Scientist: The target is a helix-turn-helix protein from the Terrabacteria group.
Target sequence: MNWKEAKKIIASDPEVAQALKENEVEYKIIMQVLNARLEKKMTQKDLAVLANTQQANIARLESGKSNPSVNFLSKVAKGLGKKLEIRFV
Starting antibody Fv, heavy chain (H:) then light chain (L:), each numbered sequentially from its first residue: VH: EVQLVESGGGLVQPGGSLRLSCVASGLTLNAYAMSWVRQAPGKGLEWVSAISGVVGITYYSDSVKGRFTISRDSSMNTLYLQMDSLRVEDTAVYFCARDFLPSPLRPFVPHGDLDYWGQGTLVTVSS VL: QSVVTQPPSVSAAPGQKVTISCSGGSFNIGGSDVSWYQQLPGTAPKLLIYDNNKRPSGIPDRFSGSKSGTSATLDITGLQTGDEADYYCGTYDLSLDGGVFGGGTKLTVL

Predicted starting complex, target first:
């Protein structure tokens, strides 16, 4: 599911839409990590091994319970076989 | 006002099937993680199944995996639990519950933070 | 038996304090946040505590939670007769890939 499709579902609920408005960057990061992991058919444990971290840290990232460092996101991107790119638009 | 109303419980023989429904109002069901939790008479709570918000990833306890199927219908704003190959030990009150917090970051993934519950529907599996 | 354990019962007099424990392992309480639920007789459970120690709106501050390592506790102060209920801790278990509840604790207010 792409981010545009996800935003439609989110926007249809007032409480979740308010959460999106306040946290859009975090939601977008979570969706990208989740989509990339599922595309590669990896479990959270599989990704944790490849990112050299604990499964609980992947779970907290995907649940939105953490404010990940840039270093941690870079390790996750490497575990997904991707490069981390940040743009200010 | 958020409300969750379960239905579809009843008496069924071992090996039989039932489909439970949970109709949501005051929320868009697809936007939230949702869970089914059961409680056998006189027993504690047992988590059964969950579906993540938005993407719709499904999760099952080992006790029901392969026999139960969680699903949702956005047009009916309804969560379902299809229960096949029922056993006597599946006898319980079945609750649907929303797995989401007002604090703001977690509508997509089951967390075990069940903030709204339905009234439950009784499933009795007996000869 | 649940992989997360609670004492089967606790009791105290009105106005006193009780503590309900919830013990697990690194794949559940140790790796995930803990929630607490109150179930009054004949009713659906009600969320009391989320994220280990946070209260939803409408839950009085005499209910408090904490977590240390693989254990969590629910503290109830100023006990009232209306607090007599079953109490459950809940969390996510990473190895089972699903939710788990403790076995429940019956609170009696004498």
């Amino acid at each position: 599911m792409n981010w545009k499709e996800a935003k439609k579902i989110i926007a249809s609920d007032p409480e979740v839409a308010q959460a999106l408005k306040e946290n859009e960057v975090e939601y977008k990061i979570i969706m990208q990590v989740l989509n990339a992991r599922l595309e590669k058919k990896m479990t959270q444990k599989d990704l944790a091994v490849l990112a050299n971290t604990q499964q609980a840290n992947i779970a907290r990232l995907e649940s939105g319970k953490s404010n990940p460092s840039v270093n941690f996101l870079s390790k996750v991107a490497k575990g997904l076989g991707k490069k981390l790119e940040i743009r200010f638009v | 006002e958020v409300q969750l109303v379960e239905s579809g419980g009843g008496l069924v023989q071992p090996g039989g099937s039932l489909r439970l429904s949970c109709v949501a109002s005051g929320l868009t069901l697809n936007a939230y993680a949702m869970s089914w939790v059961r409680q056998a008479p006189g027993k504690g709570l047992e988590w059964v199944s969950a579906i993540s918000g938005v993407v719709g990833i499904t999760y099952y306890s080992d006790s029901v995996k392969g026999r139960f199927t969680i699903s949702r219908d956005s047009s009916m704003n309804t969560l379902y639990l299809q229960m096949d190959s029922l056993r006597v030990e599946d006898t319980a009150v079945y609750f649907c519950a929303r797995d989401f917090l007002p604090s703001p970051l977690r509508p997509f993934v089951p967390h075990g933070d069940l903030d709204y519950w339905g009234q439950g529907t009784l499933v009795t599996v007996s000869s | 038996q649940s992989v997360v354990t609670q004492p089967p019962s606790v009791s105290a007099a009105p106005g006193q304090k009780v503590t309900i424990s919830c013990s697990g392992g690194s794949f559940n309480i140790g790796g995930s946040d803990v929630s607490w639920y109150q179930q009054l007789p004949g009713t659906a459970p009600k969320l009391l505590i989320y994220d280990n120690n946070k209260r939803p709106s409408g839950i009085p501050d005499r209910f408090s939670g904490s977590k240390s390592g693989t254990s969590a506790t629910l503290d109830i102060t100023g006990l009232q007769t209306g607090d007599e209920a079953d109490y459950y801790c809940g969390t996510y278990d990473l190895s089972l890939d699903g939710g788990v509840f403790g076995g429940g604790t019956k609170l009696t207010v004498l």
Every structure and every binding outcome discussed here is computed, and none has been measured. What happens to binding in the L:L94V variant, in CDR-L3?

Colleague: It likely stays put, so the starting design remains the best design so far. L:L94 makes a backbone H-bond to the target's Q55 and packs on Q55 and A56. V94 keeps the backbone bond and the Q55 contact but loses A56. Valine is a slightly smaller hydrophobic residue, so a modest effect seems reasonable.

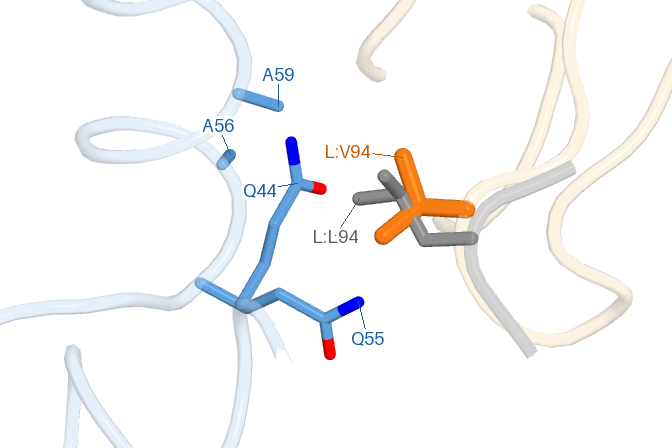
L:L94V beside the target's Q44, Q55, A56 and A59, with the old side chain in gray, the new one in orange and target residues in blue. Dashes in these pictures mark polar contacts in a single prediction; the text goes by what most predictions agree on, which may be fewer bonds.

Scientist: Now CDR-H3. Rate H:P104A as a modification to the starting design's binding.

Colleague: Neutral, most likely, and it isn't carried forward. P104 has no steady contact with the target, and neither does A104. The one gain is elsewhere, where H:V54 now also reaches the target's I10. With nothing at stake at position 104 itself, a flat prediction is unsurprising.

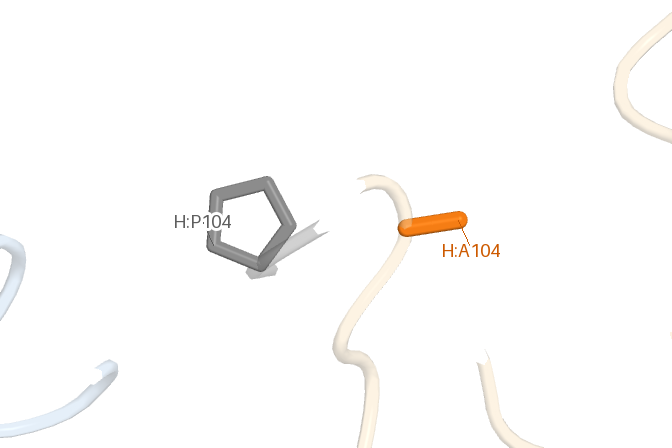
H:P104A, with no target residue close enough to be drawn.

Scientist: The next variant makes two changes to the starting design, H:A31K in CDR-H1 and H:R106Y in CDR-H3. Does the pair disrupt the binder's association with the target?

Colleague: Yes, association is predicted to be badly disrupted, and the starting design stays in front. Before the changes, A31 packs on the target's V16, while R106 packs on S63, G64 and K65 with its positive charge close to that of K65. The model finds no reliable placement for the variant, so the new contacts can't be read. Replacing a small nonpolar residue with a long charged one at 31 may hurt, but the two effects can't be separated.

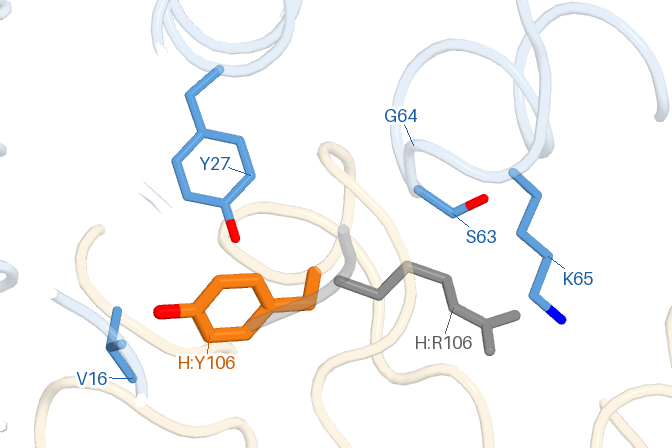
H:R106Y, laid onto the earlier design's pose, near the target's V16, Y27, S63, G64 and K65.

Scientist: Any binding penalty from H:L105R, made alone in CDR-H3 of the starting design?

Colleague: Yes, a plain penalty is predicted, so the change is dropped. L105 packs on the target's N23. R105 leaves N23 and packs on G64 instead, while H:V54 picks up a contact with M31. That gain evidently doesn't compensate. The likely lesson is that a large positive charge serves this spot less well than a hydrophobic side chain.

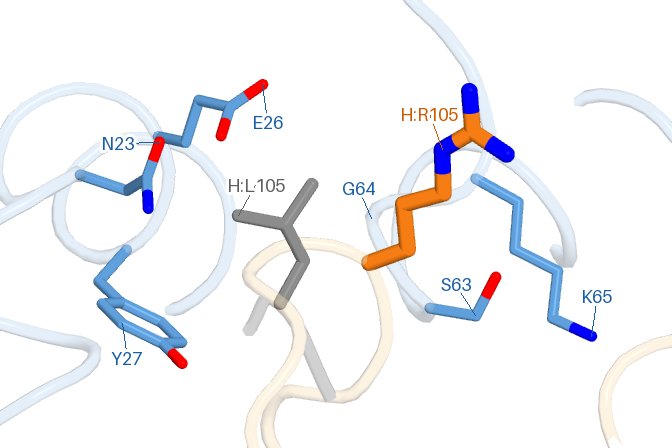
H:L105R near the target's N23, E26, Y27, S63, G64 and K65.

Scientist: Would H:F100L and H:F108R together, both in CDR-H3, leave the binder binding the target any differently from the best design so far, still the starting one?

Colleague: Yes, far more weakly by prediction, and the starting design stands. F100 packs on the target's E15, and F108 packs on I10 and Y27. The variant's pose is too uncertain to show what replaces those contacts. An arginine facing I10 and Y27 trades an aromatic ring for a charge, which is a plausible cause, but F100L may contribute too.

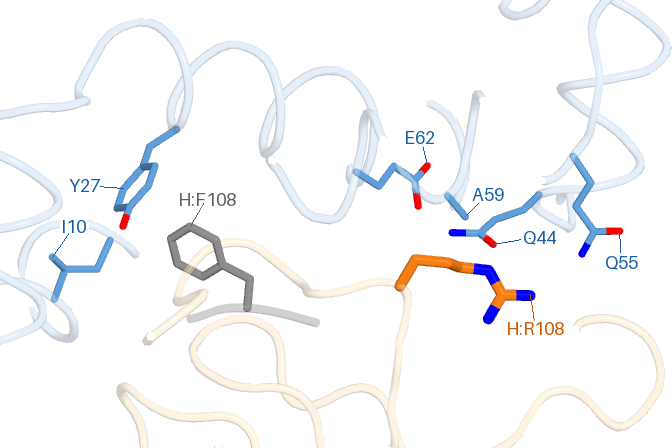
H:F108R, laid onto the earlier design's pose, near the target's I10, Y27, Q44, Q55, A59 and E62.

Scientist: What happens to binding when the starting design takes H:L105D and H:D113S, again both in CDR-H3?

Colleague: It likely goes down, and by a lot, so neither change is kept. L105 packs on the target's N23, and D113 has only a marginal contact with K65. The prediction gives no trustworthy pose for the pair. Since L105R also does worse on its own, charge at 105 looks unwelcome whatever its sign, though D113S is part of this result.

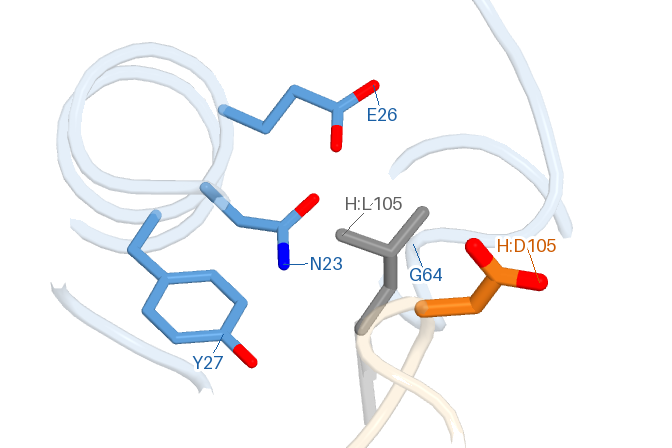
H:L105D near the target's N23, E26, Y27 and G64.

Scientist: Rate H:V54G in CDR-H2 with H:R106H in CDR-H3, as a joint modification of the starting design.

Colleague: Harmful, most likely, and severely so; the starting design remains the reference. V54 packs on the target's M1, A6 and I9, and R106 on S63, G64 and K65. The new pose is unreliable. Glycine has no side chain to fill V54's hydrophobic contact, which probably matters, but R106H could share the blame.

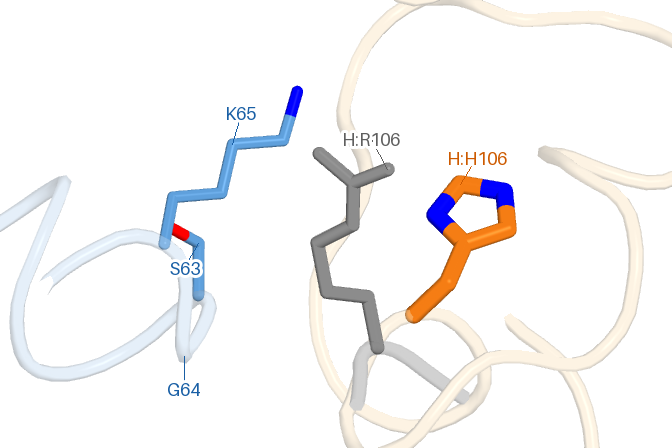
H:R106H near the target's S63, G64 and K65.

Scientist: On to the light chain. Does L:G31F, a single change in CDR-L1 of the starting design, disrupt the association?

Colleague: No, association is predicted to be promoted, and this variant becomes the best design so far. G31 makes only slight contact with the target's A56 and R60. F31 packs on A56, A59 and R60, so a large aromatic side chain probably adds contact that glycine can't. Elsewhere, H:L105 gains V16, and H:R106 moves off K65 to form a salt bridge with E26.

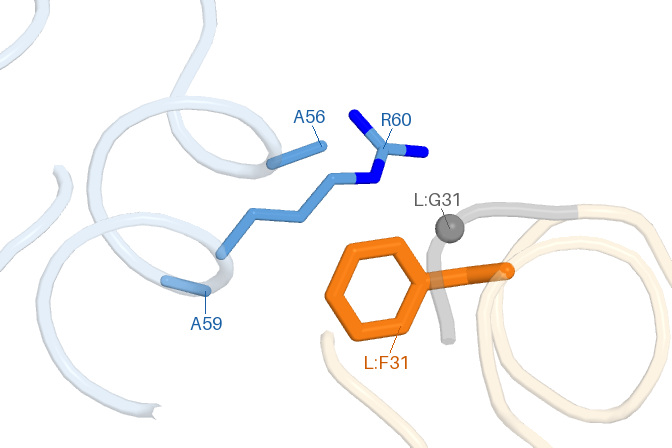
L:G31F near the target's A56, A59 and R60.

Scientist: With L:F31 in place, any binding penalty from H:A31F in CDR-H1 plus H:R98Y in CDR-H3?

Colleague: Yes, a heavy one is predicted, and the L:F31 design stays best. A31 packs on the target's V16, and R98 forms a salt bridge with E15. Tyrosine can't keep that salt bridge because it lacks arginine's positive charge. The variant has no dependable pose, so the share owed to the bulkier F31 on the heavy chain remains unknown.

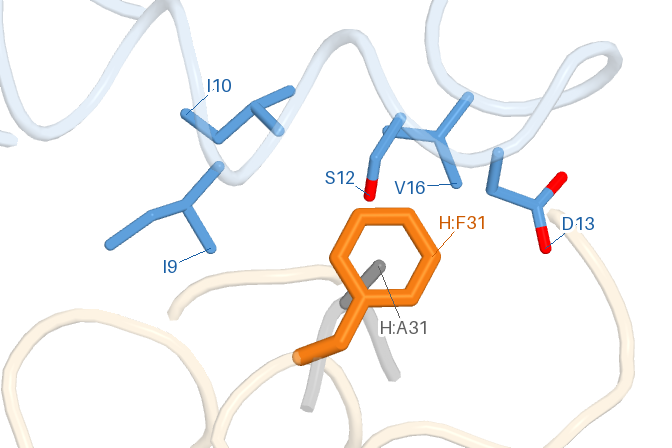
H:A31F near the target's I9, I10, S12, D13 and V16.

Scientist: Would H:Y32R in CDR-H1 and H:R106V in CDR-H3, made together on the L:F31 design, leave it binding any differently?

Colleague: Yes, more strongly by prediction, and both changes are carried forward. Y32 H-bonds to the target's D13 and E15 and packs on D13 and V16. R32 forms salt bridges with both acids and still packs on V16, a natural match of opposite charges. R106 gives up its salt bridge with E26; V106 packs on Y27, I30 and S63 and adds a backbone-to-backbone H-bond with S63. Which change matters more isn't settled.

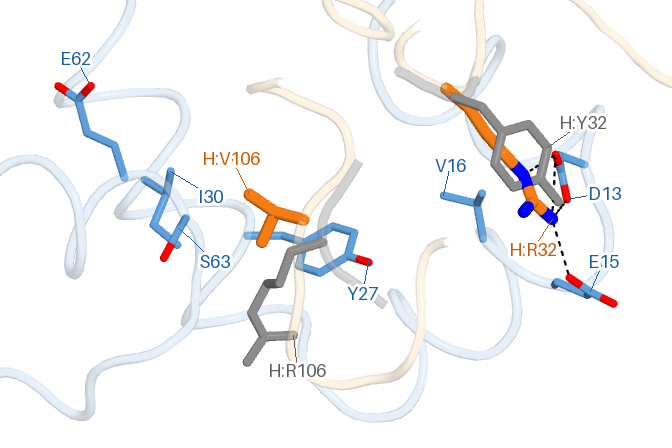
H:R106V and H:Y32R near the target's D13, E15, V16, Y27, I30, E62 and S63.

Scientist: What happens to binding if that new best takes H:V109F, in CDR-H3?

Colleague: It likely stays put, so V109 is retained. V109 packs on the target's E62 and S63, while F109 keeps only S63. Around it, H:V54 gains M1 and H:F108 loses I10. The larger ring brings no extra contact of its own, which fits a level result.

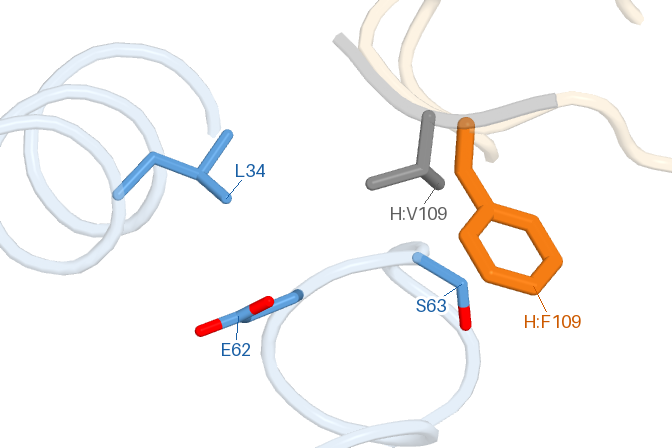
H:V109F near the target's L34, E62 and S63.

Scientist: Rate H:A31D in CDR-H1 with H:I57L in CDR-H2, on the same best design.

Colleague: Harmful, most likely, by a wide margin, so neither is adopted. A31 now packs on the target's D13; D31 still does, but sets one negative charge beside another. That repulsion is a likely contributor. L57 keeps I57's packing on L38, yet its effect isn't isolated. H:T28 also loses its packing on S12, H:V54 loses I9, and H:V106 loses its backbone bond with S63.

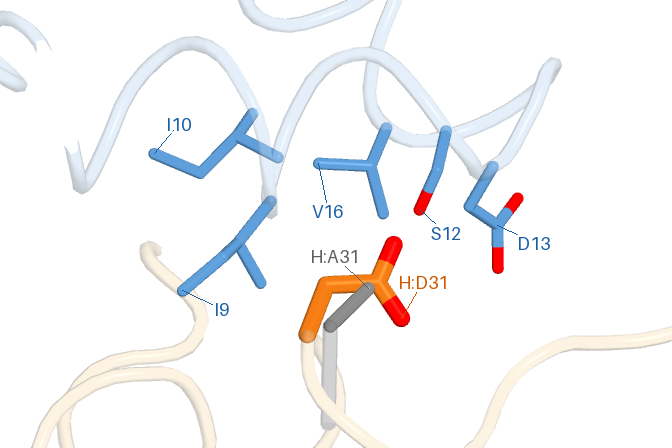
H:A31D near the target's I9, I10, S12, D13 and V16.

Scientist: Does H:R32Y, which restores the original CDR-H1 residue, disrupt association when combined with L:L94K in CDR-L3?

Colleague: Yes, severe disruption is predicted, and R32 and L94 both stay. R32's salt bridges with the target's D13 and E15 give way to a single H-bond from Y32 to D13, plus packing on D13 and V16. L94 packs on A56, whereas K94 has no steady contact. The whole pose shifts too, so the damage can't be assigned to either change, though losing the charge pairing is a reasonable suspect.

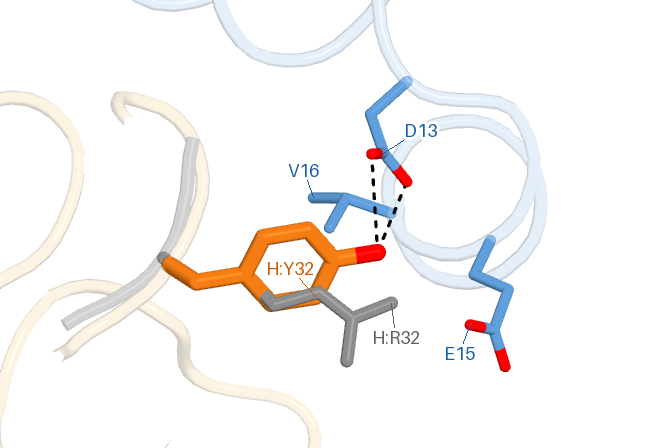
H:R32Y near the target's D13, E15 and V16.

Scientist: Any binding penalty from H:V55L in CDR-H2 together with H:D113Q in CDR-H3, on that same best design?

Colleague: None; it's a predicted bonus, and the pair is carried forward. V55 only grazes the target's M31, while L55 packs on M1, M31 and L34. The longer hydrophobic side chain probably helps there. Neither D113 nor Q113 has a steady contact, so the contacts point towards V55L without proving it acts alone. H:F108 loses I30 and H:V109 loses E62.

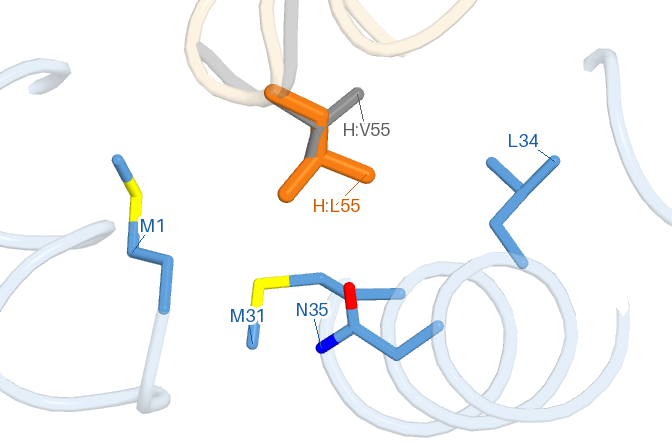
H:V55L near the target's M1, M31, L34 and N35.

Scientist: Would H:N30S in CDR-H1 and H:V106R in CDR-H3 leave this latest best binding the target any differently?

Colleague: Yes, far more weakly by prediction, so both are rejected. N30 packs on the target's I9, and S30 hardly touches it. V106 packs on Y27, I30 and S63 and shares a backbone H-bond with S63; R106 packs only on G64. Swapping a compact hydrophobic residue for a charged one probably costs contact here, but N30S may add to the loss.

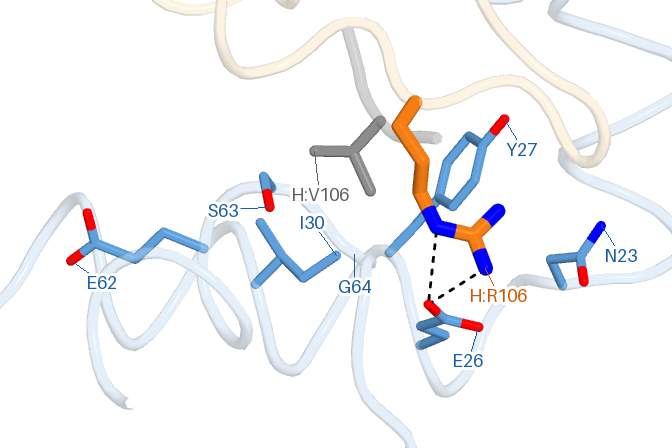
H:V106R near the target's N23, E26, Y27, I30, E62, S63 and G64.

Scientist: Which design finishes best, then?

Colleague: The one carrying L:G31F, H:Y32R, H:R106V, H:V55L and H:D113Q. It is predicted to bind far better than the starting design, with a confidently modelled interface.
Final design, heavy chain then light chain: VH: EVQLVESGGGLVQPGGSLRLSCVASGLTLNARAMSWVRQAPGKGLEWVSAISGVLGITYYSDSVKGRFTISRDSSMNTLYLQMDSLRVEDTAVYFCARDFLPSPLVPFVPHGQLDYWGQGTLVTVSS VL: QSVVTQPPSVSAAPGQKVTISCSGGSFNIGFSDVSWYQQLPGTAPKLLIYDNNKRPSGIPDRFSGSKSGTSATLDITGLQTGDEADYYCGTYDLSLDGGVFGGGTKLTVL

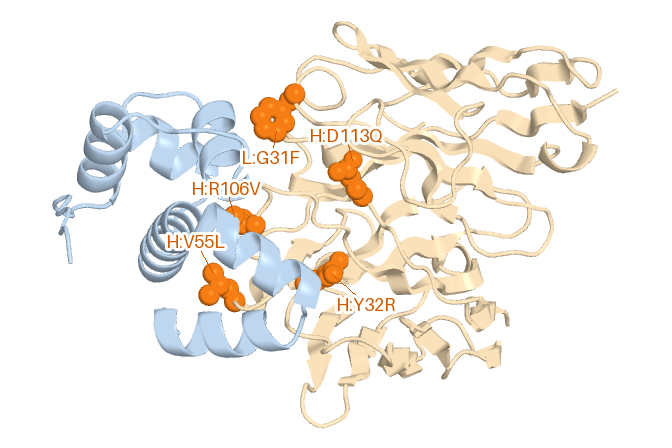
The whole final complex, with the target in pale blue, the binder in pale orange and the side chains that differ from the start as orange spheres.

Scientist: What does this target want from a binder?

Colleague: The predictions favor hydrophobic side chains across much of the heavy chain. In CDR-H2, V54, L55 and I57 cover the target's M1, A6, I9, I10, M31, L34 and L38. In CDR-H3, V106, P107 and F108 gather around I10, Y27 and I30, with M31 and L34 also touching F108. Leucine suits 105: arginine alone does worse there, and aspartate does far worse alongside another change.

Scientist: And where does charge belong?

Colleague: Opposite the target's own charges. H:R32 faces D13 and E15, and L:D33 pairs with K65. The support for R32 comes only from paired changes, as does the preference for valine over arginine at 106. Position 31 of the heavy chain is best left as alanine, since lysine, phenylalanine and aspartate all appear in much worse variants, though never alone.

Scientist: What about the light chain?

Colleague: An aromatic residue at 31 is the clearest gain, because L:G31F is tested by itself and F31 packs on A56, A59 and R60. At 94, leucine or valine serves about equally, while lysine loses contact in a variant that fails for possibly more than one reason. Avoid putting charge into the hydrophobic patches, or an acid beside D13. H:P104A and H:V109F change little, so those positions look more tolerant, at least for those substitutions.